# Changing antibody loops against a Pseudomonas colicin D domain

The surface the antibody covered was a patchwork of helices, loops and short stretches of strand, with many charged side chains and some hydrophobic ones among them. It belonged to a colicin D domain-containing protein from Pseudomonas, and the sequence may be just one domain of that protein.

Target: VALSFCGRPVYVMLSSPLDSGIFTRKQLLKKYQSHADDFGFAGRNANNTTLAEFRDKILEHLGLPSTIEKGVYHRYQGSKVFYNPDTNIVVVIKEDGMFLSGWYLEPGSKQEKNYFENEVL

Starting Fv: VH: QVQLVQSGAEVKKPGASVKVSCKASGYTYVSPTFSWVRQAPGQGLEWMGWISTFYGRTSYNQKLQGRVTMTTDTSTSTAYMELRSLRSDDTAVYYCARSKPYHRNFLAYWGQGTLVTVSS VL: DIVMTQSPDSLAVSLGERATINCKSSQSLSTSSKKRNLLTWYQQKPGQPPKLLIYWAKKRDSGVPDRFSGSGSGTDFTLTISSLQAEDVAVYYCQSGLGDVYTFGQGTKLEIK

This is the structural model for those sequences.
């Protein structure tokens, strides 16, 4: 099933293994449990279906025209931060290209201010 | 600014169907989730369901027993709610609503409402 | 489905006095990932759509006056209007946003005593 909202086609590979591309199932599960509320999964338990949807939401974020690569996550040397100003979501990719995490950058928070001023999460 | 503008009032006979539209403006980059809520005269709010453009997922109120279909048209940023096999107790104001981006668990923006009257 | 029960069904409060509306859910509304409570409060005046007041149990929406506050967690929640104004006369609804099915409380009618 193709997702075509927001002017960019996104090919959704519903059968794609969770351990593929830039993801591992282990990391998706870990970050689902801590951050999936920020991606529209509040109240939905982690399972293979919701983990695949979470992965695909992260891919949607990375593919949006308004998402920009800006800054680094301080805890991971060489990391890349992909920020969307329309949603205030960040996604962090490690130096080796693997998905690390993503979350809602709370408006008015110290982290948001530091990120805007210094480009460091 | 998200604005939701709904189609106009309708009068229907029992057994007919109604399709209410809800056009969103002001924000088009995130896969939205549209909720539909109705309110019978003098009564409280009743959630009818939601539809997300992400995977085309829907969730419907079980009490509507398969009589409702929600769809979207991304090219026009419009959501639709169709209620079939109308009964007199379906007379209500029908609202569309949306949350803030990605935060689908509450309804931040509401349409003006569409009165649907079902009478013999 | 999660059942949302408000109390009282109606109340009358003098101008400038405190109004308290309670909402109880049949299940906990806490999420495990962010420890949020998916409880929302709405205000509805006659002839108007509902207006968002408070989401995540305690966070006021932009433009909502400071006299409105939300509290509680789990299954027990409270909306407080600290000093009632004439324009606060409305019906107030709580809503569960947990899971794929949303439910509203029956509403609480607030009047000036």
């Amino acid at each position: 099933v193709a997702l075509s909202f927001c002017g960019r086609p996104v090919y959704v590979m519903l059968s794609s293994p969770l351990d593929s591309g830039i993801f591992t199932r282990k990391q998706l599960l870990k970050k689902y449990q801590s951050h999936a509320d920020d991606f529209g999964f509040a109240g939905r338990n982690a399972n293979n279906t919701t983990l695949a949807e979470f992965r695909d939401k992260i891919l949607e974020h990375l593919g949006l025209p308004s998402t920009i690569e800006k800054g680094v996550y301080h805890r991971y040397q060489g990391s890349k931060v992909f920020y969307n100003p329309d949603t205030n979501i960040v996604v962090v990719i490690k130096e080796d290209g693997m998905f690390l995490s993503g979350w809602y950058l709370e408006p008015g928070s110290k982290q948001e201010k530091n990120y805007f001023e210094n480009e460091v999460l | 600014q998200v604005q939701l503008v709904q189609s106009g009032a309708e009068v229907k006979k029992p057994g007919a169907s109604v399709k209410v539209s809800c056009k969103a403006s002001g924000y088009t980059y995130v896969s939205p989730t549209f909720s539909w809520v109705r309110q019978a005269p003098g009564q409280g709010l009743e959630w009818m369901g939601w539809i997300s453009t992400f995977y085309g997922r829907t969730s419907y109120n079980q009490k509507l027993q398969g009589r409702v279909t929600m769809t979207t048209d991304t090219s026009t940023s419009t959501a639709y709610m169709e209620l079939r096999s109308l009964r007199s107790d379906d007379t209500a104001v029908y609202y569309c609503a949306r949350s803030k981006p990605y935060h689908r668990n509450f309804l931040a923006y509401w349409g003006q409402g569409t009165l649907v009257t079902v009478s013999s | 489905d999660i059942v949302m029960t408000q109390s009282p069904d109606s109340l009358a409060v003098s101008l400038g006095e405190r109004a308290t509306i309670n909402c109880k859910s049949s299940q906990s509304l806490s999420t495990s990932s962010k420890k949020r409570n998916l409880l929302t409060w709405y205000q509805q005046k006659p002839g108007q759509p509902p207006k968002l007041l408070i989401y995540w149990a305690k966070k006021r929406d932009s433009g909502v006056p400071d006299r409105f506050s939300g509290s509680g967690s789990g299954t027990d929640f409270t909306l407080t209007i600290s000093s009632l104004q004439a324009e606060d006369v409305a019906v107030y609804y709580c809503q569960s946003g947990l899971g794929d099915v949303y439910t509203f409380g029956q509403g609480t009618k607030l009047e000036i005593k």

Every structure and outcome here came from computed predictions, not from measured affinities. HC and LC mark the antibody's heavy and light chains, each numbered sequentially, and residues without either label belong to the target.

## 1. HC Y55->R and LC T31->S

The starting design had no reliable pose, so neither old residue, in CDR-H2 and CDR-L1 respectively, had known contacts. This variant was predicted to lose affinity. Its placement was just as uncertain, so the loss from trading an aromatic ring for a charge and trimming a methyl group went unexplained.

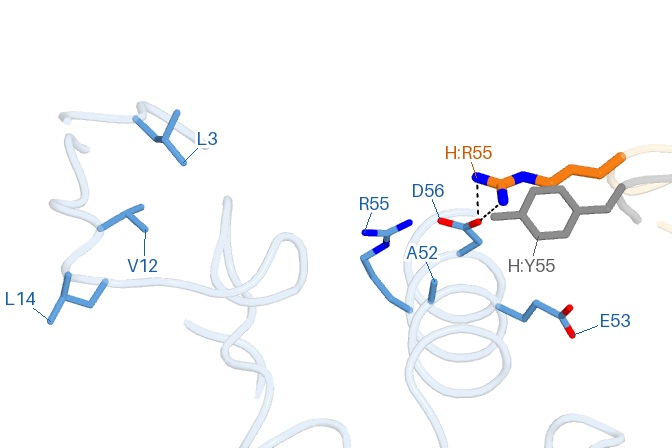
HC Y55->R with target L14, E53 and D56; in close-ups, old side chains are gray, new ones orange and target residues blue. Each close-up shows one of several predicted models, with close polar atoms joined by dashes; some don't hold up in repeat predictions, and the text doesn't count them.

## 2. HC Y27->H and HC N105->S

These changes put smaller polar residues into CDR-H1 and CDR-H3, at positions with no established partners. The variant was modelled as a weaker binder than the starting design. No dependable pose emerged to show which change mattered.

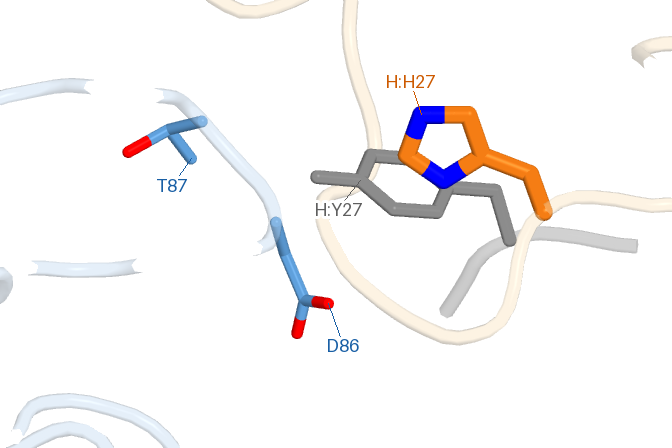
HC Y27->H with target D86 and T87.

## 3. HC S31->A

This removed a hydroxyl from a CDR-H1 serine whose contacts were unknown. With the alanine introduced, predicted binding declined. A lost hydrogen bond was conceivable, but the complex was too uncertain to show one.

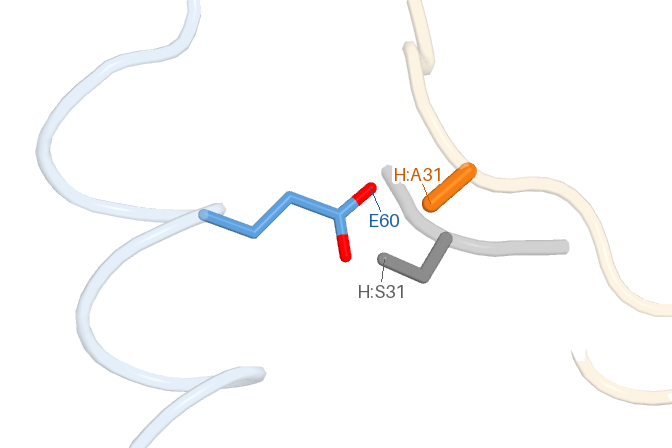
HC S31->A with target E60, the old binder laid onto the new pose.

## 4. LC S33->R and LC G99->K

Two small residues in CDR-L1 and CDR-L3, neither with assignable contacts, became long and positively charged. The computed effect was to weaken binding. Without a settled pose, I could not separate the effects of charge, bulk and lost glycine flexibility.

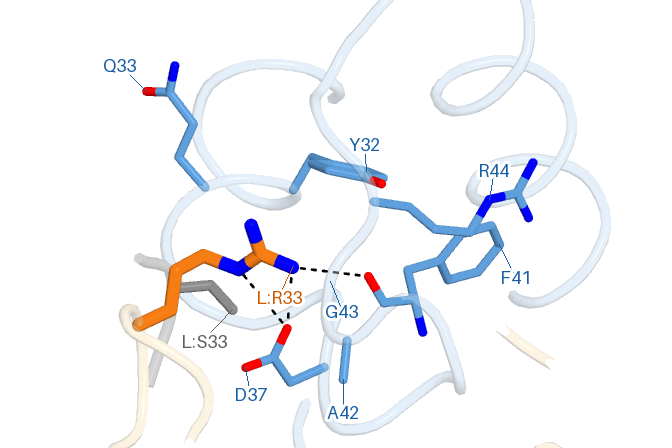
LC S33->R with target Y32, Q33, D37 and R44.

## 5. HC Y55->R and HC Y102->F

The CDR-H2 arginine returned, this time alongside removal of a CDR-H3 hydroxyl. Neither tyrosine had reliable contacts. The pair was expected to leave the antibody less able to bind, and the pose stayed unresolved. HC Y55->R had now featured in two setbacks, though never alone.

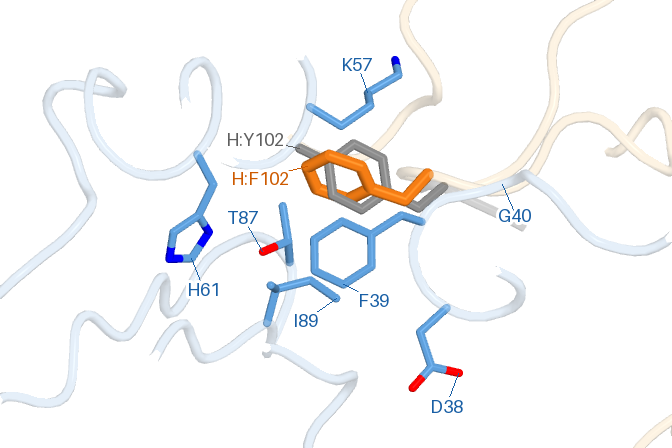
HC Y102->F with target F39, K57, T87 and I89.

## 6. LC R36->L

A CDR-L1 arginine with no known partner became hydrophobic. The leucine variant lost predicted affinity. The positive charge may have been useful, but there was no trustworthy pose to confirm it.

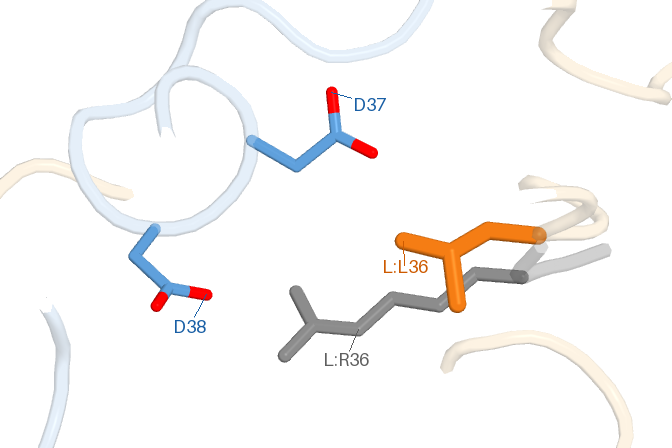
LC R36->L with target D37 and D38.

## 7. HC V30->T and LC S33->D

These changes added a hydroxyl to CDR-H1 and a negative charge to CDR-L1, again where contacts were unknown. The variant came out as a weaker binder in the predictions. Its uncertain placement offered no explanation, and the starting sequence remained the best design so far.

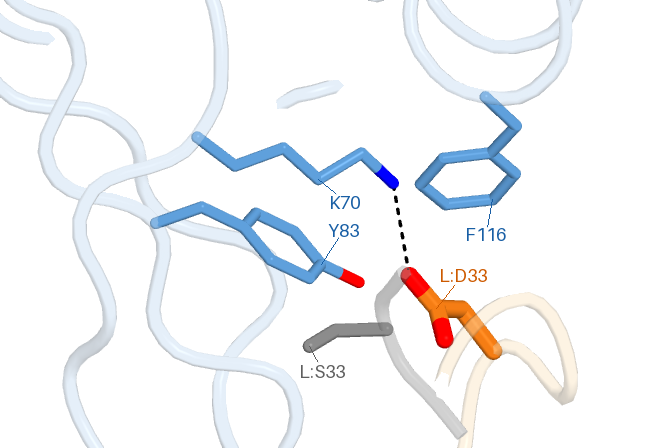
LC S33->D with target K70, Y83 and F116, the old binder laid onto the new pose.

## 8. HC S52->D

This put a carboxylate in place of a CDR-H2 serine with no established contacts. Predicted binding improved greatly, and the change was carried forward. The antibody now had a credible pose, in which HC D52 formed a salt bridge with K57 on a target helix. That charge pair plausibly helped settle its orientation.

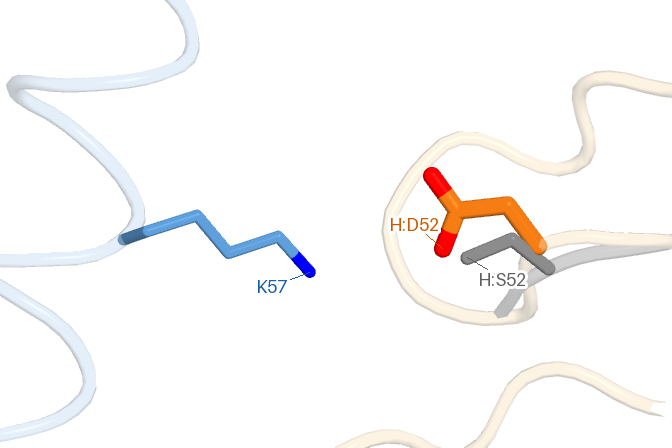
HC S52->D with target K57.

## 9. LC S33->G

In the best design so far, this CDR-L1 serine rested against S34 and hydrogen bonded to D37. Replacing it left computed binding about as it was, and the serine stayed. Glycine only grazed Q33 and D37, which suggested that the serine's side-chain contacts contributed little overall.

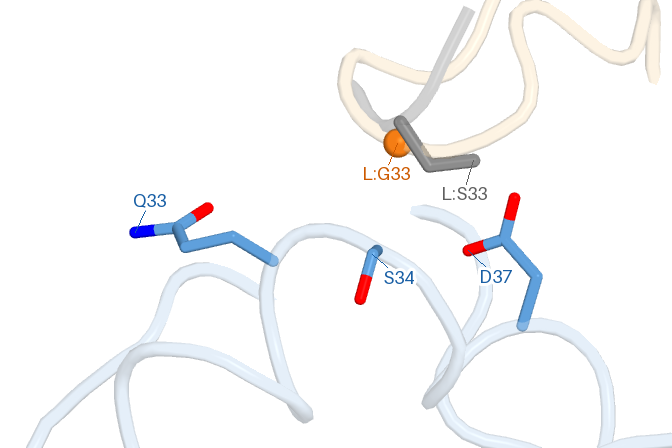
LC S33->G with target Q33, S34 and D37.

## 10. HC Y102->F and HC H103->F

In CDR-H3, HC Y102 lay against F39, K57, T87 and I89, hydrogen bonded to E60, and made a backbone-to-backbone bond with G40. HC H103 sat against D38 and Y104. The double phenylalanine variant was expected to be far less able to bind, and was dropped. The pose became unreliable again. Stripping polar groups from beside acidic residues may have been costly, though neither change was isolated.

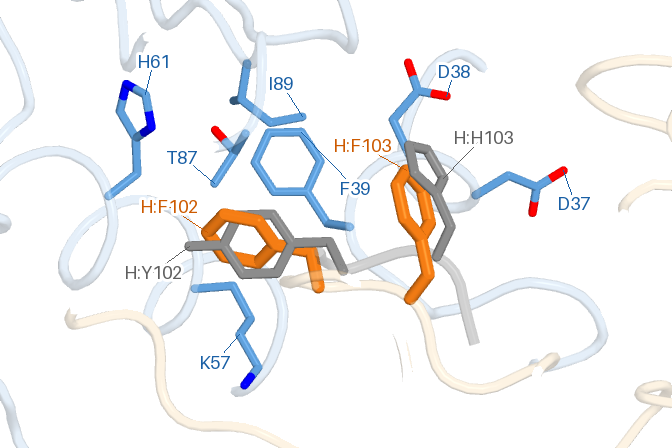
HC Y102->F and HC H103->F with target D38, F39, K57, T87 and I89.

## 11. HC H103->F and HC L107->F

HC H103 touched D38 and Y104, while HC L107, further along CDR-H3, had no consistent target contact. This variant gained predicted affinity and became the best design so far.

HC F103 kept the histidine's partners, and HC F107 still made no lasting contact. Elsewhere, HC F54 left D56 and picked up V10, LC W56 reached E106, LC S33 bonded to the S34 backbone, and HC S31 lost its bonds to E60. Phenylalanine may have suited the Y104 ring better, or HC F107 may have supported the loop from within. Either way, HC F103 could be accommodated, which cast suspicion on HC Y102->F in round 10.

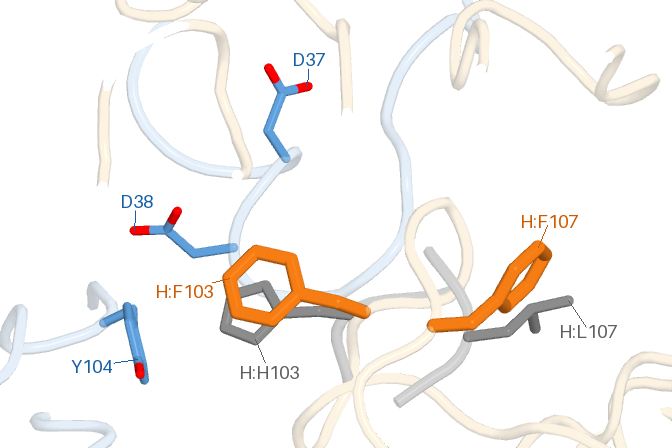
HC H103->F and HC L107->F with target D37, D38 and Y104.

## 12. HC Y102->S and LC T31->K

HC Y102 was nestled against F39, K57, T87 and I89, whereas LC T31 only brushed D37. The variant was modelled as a stronger binder than the best design so far, and both changes were kept.

HC S102 touched I89, hydrogen bonded to the D38 backbone, and paired its own backbone with that of G40. LC K31 merely skimmed G43. HC S31 regained a bond to E60, HC F54 returned to D56, and LC S32 bonded to D37, while LC S33 lost its bond to the S34 backbone. A small polar residue may have let CDR-H3 sit closer to the target backbone, although the lysine could also have contributed.

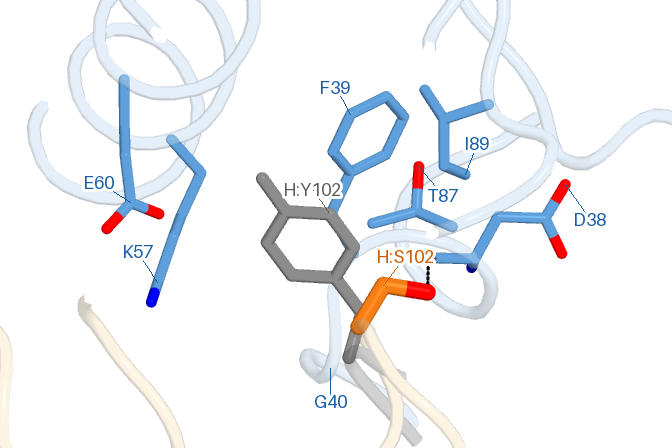
HC Y102->S with target D38, F39, G40 and I89.

## 13. HC P101->V and LC S32->E

HC P101 in CDR-H3 rested on T87, and LC S32 in CDR-L1 hydrogen bonded to D37. With both replaced, predicted binding declined, so neither change was kept.

HC V101 reached both T87 and I89, but LC E32 had no stable partner. Among other shifts, HC S102 gave up I89 and the D38 backbone for F39, and LC S33 lost a backbone bond to D37. Repulsion between the glutamate and D37 was a plausible cause, as was losing the proline's rigidity.

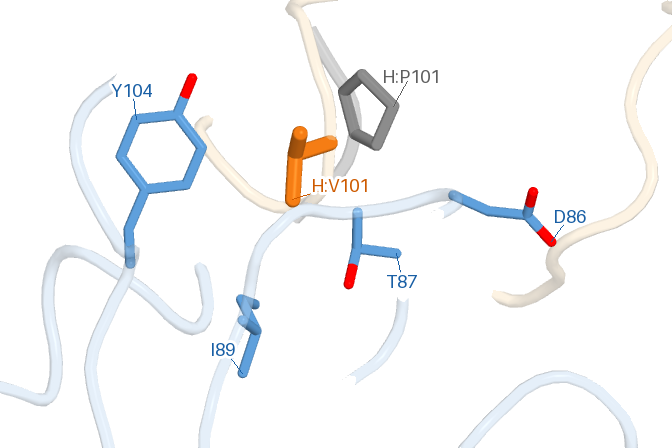
HC P101->V with target D86, T87, I89 and Y104.

## 14. HC P101->L and HC S102->F

HC P101 touched T87, while HC S102 touched I89 and bonded to the backbones of D38 and G40. The computed effect of the pair was to weaken binding, and it was set aside.

HC L101 still met T87, and HC F102 lay against F39, K57, H61 and I89, but the bonds to D38 and G40 were gone. HC Y29 reached D86 and T87, HC R104 met G40, and HC T28 left D86. The extra hydrophobic contact apparently did not repay the lost hydrogen bonds or the loss of proline.

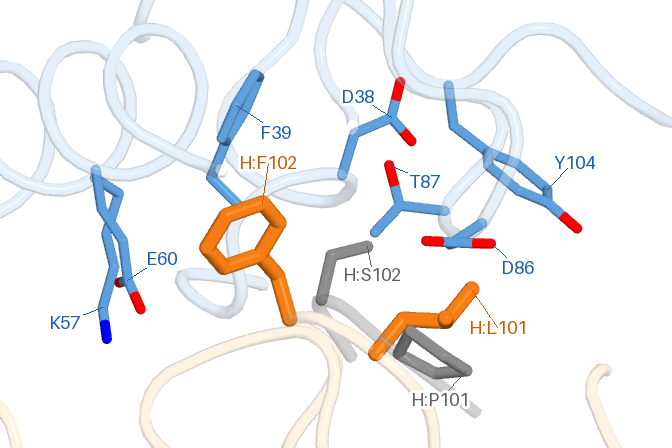
HC P101->L and HC S102->F with target D38, F39, K57 and T87.

## 15. HC R57->K

This CDR-H2 arginine formed a salt bridge with E53 while sitting near the like-charged R44. The lysine variant was expected to be about as able to bind, and the arginine stayed. Lysine reproduced both interactions, although HC T28 lost touch with D86. Positive charge probably mattered more here than which side chain supplied it.

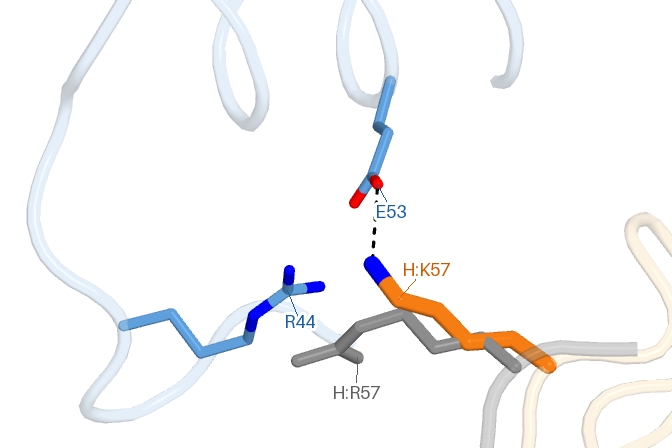
HC R57->K with target R44 and E53.

## The resulting design

The overall best came from round 12 and carried HC S52->D, HC Y102->S, HC H103->F, HC L107->F and LC T31->K. It was predicted to bind far better than the start, with moderate confidence in the modelled interface.

Final Fv: VH: QVQLVQSGAEVKKPGASVKVSCKASGYTYVSPTFSWVRQAPGQGLEWMGWIDTFYGRTSYNQKLQGRVTMTTDTSTSTAYMELRSLRSDDTAVYYCARSKPSFRNFFAYWGQGTLVTVSS VL: DIVMTQSPDSLAVSLGERATINCKSSQSLSKSSKKRNLLTWYQQKPGQPPKLLIYWAKKRDSGVPDRFSGSGSGTDFTLTISSLQAEDVAVYYCQSGLGDVYTFGQGTKLEIK

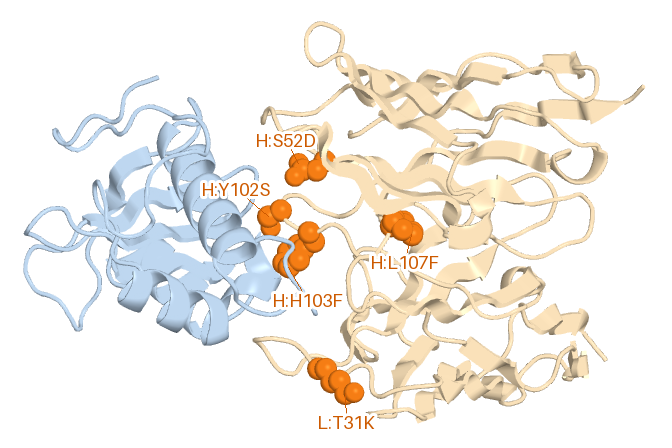
The whole final complex, with the target pale blue, the binder pale orange and side chains that differ from the start as orange spheres.

## What the predictions favored on this surface

The clearest preference was for aspartate at HC 52, the only lone change that improved predicted binding, although its salt bridge to K57 was not a steady feature of the final model. Nearby, HC F54 and HC Y55 laid aromatic rings along the helix bearing D56, HC S31 bonded to E60, and either arginine or lysine at HC 57 served E53.

In CDR-H3, the predictions favored proline at HC 101 against T87, a small polar residue at HC 102 beside the D38 and G40 backbones, and phenylalanine at HC 103 against Y104, with another at HC 107. Those preferences all came from paired changes.

On the light chain, LC S32 and LC S33 offered hydrogen bonds to D37, though the latter's side chain seemed dispensable. LC K34 and LC R36 paired with D38, LC D100 paired with R44, and LC G99 bonded to the A42 backbone.

The predictions argued against removing the charge at LC 36 or the hydroxyl at HC 31, both tested before a reliable pose existed. More tentatively, they disfavored acidic residues at LC 32 or LC 33, arginine at HC 55, replacing HC P101, and phenylalanine at HC 102.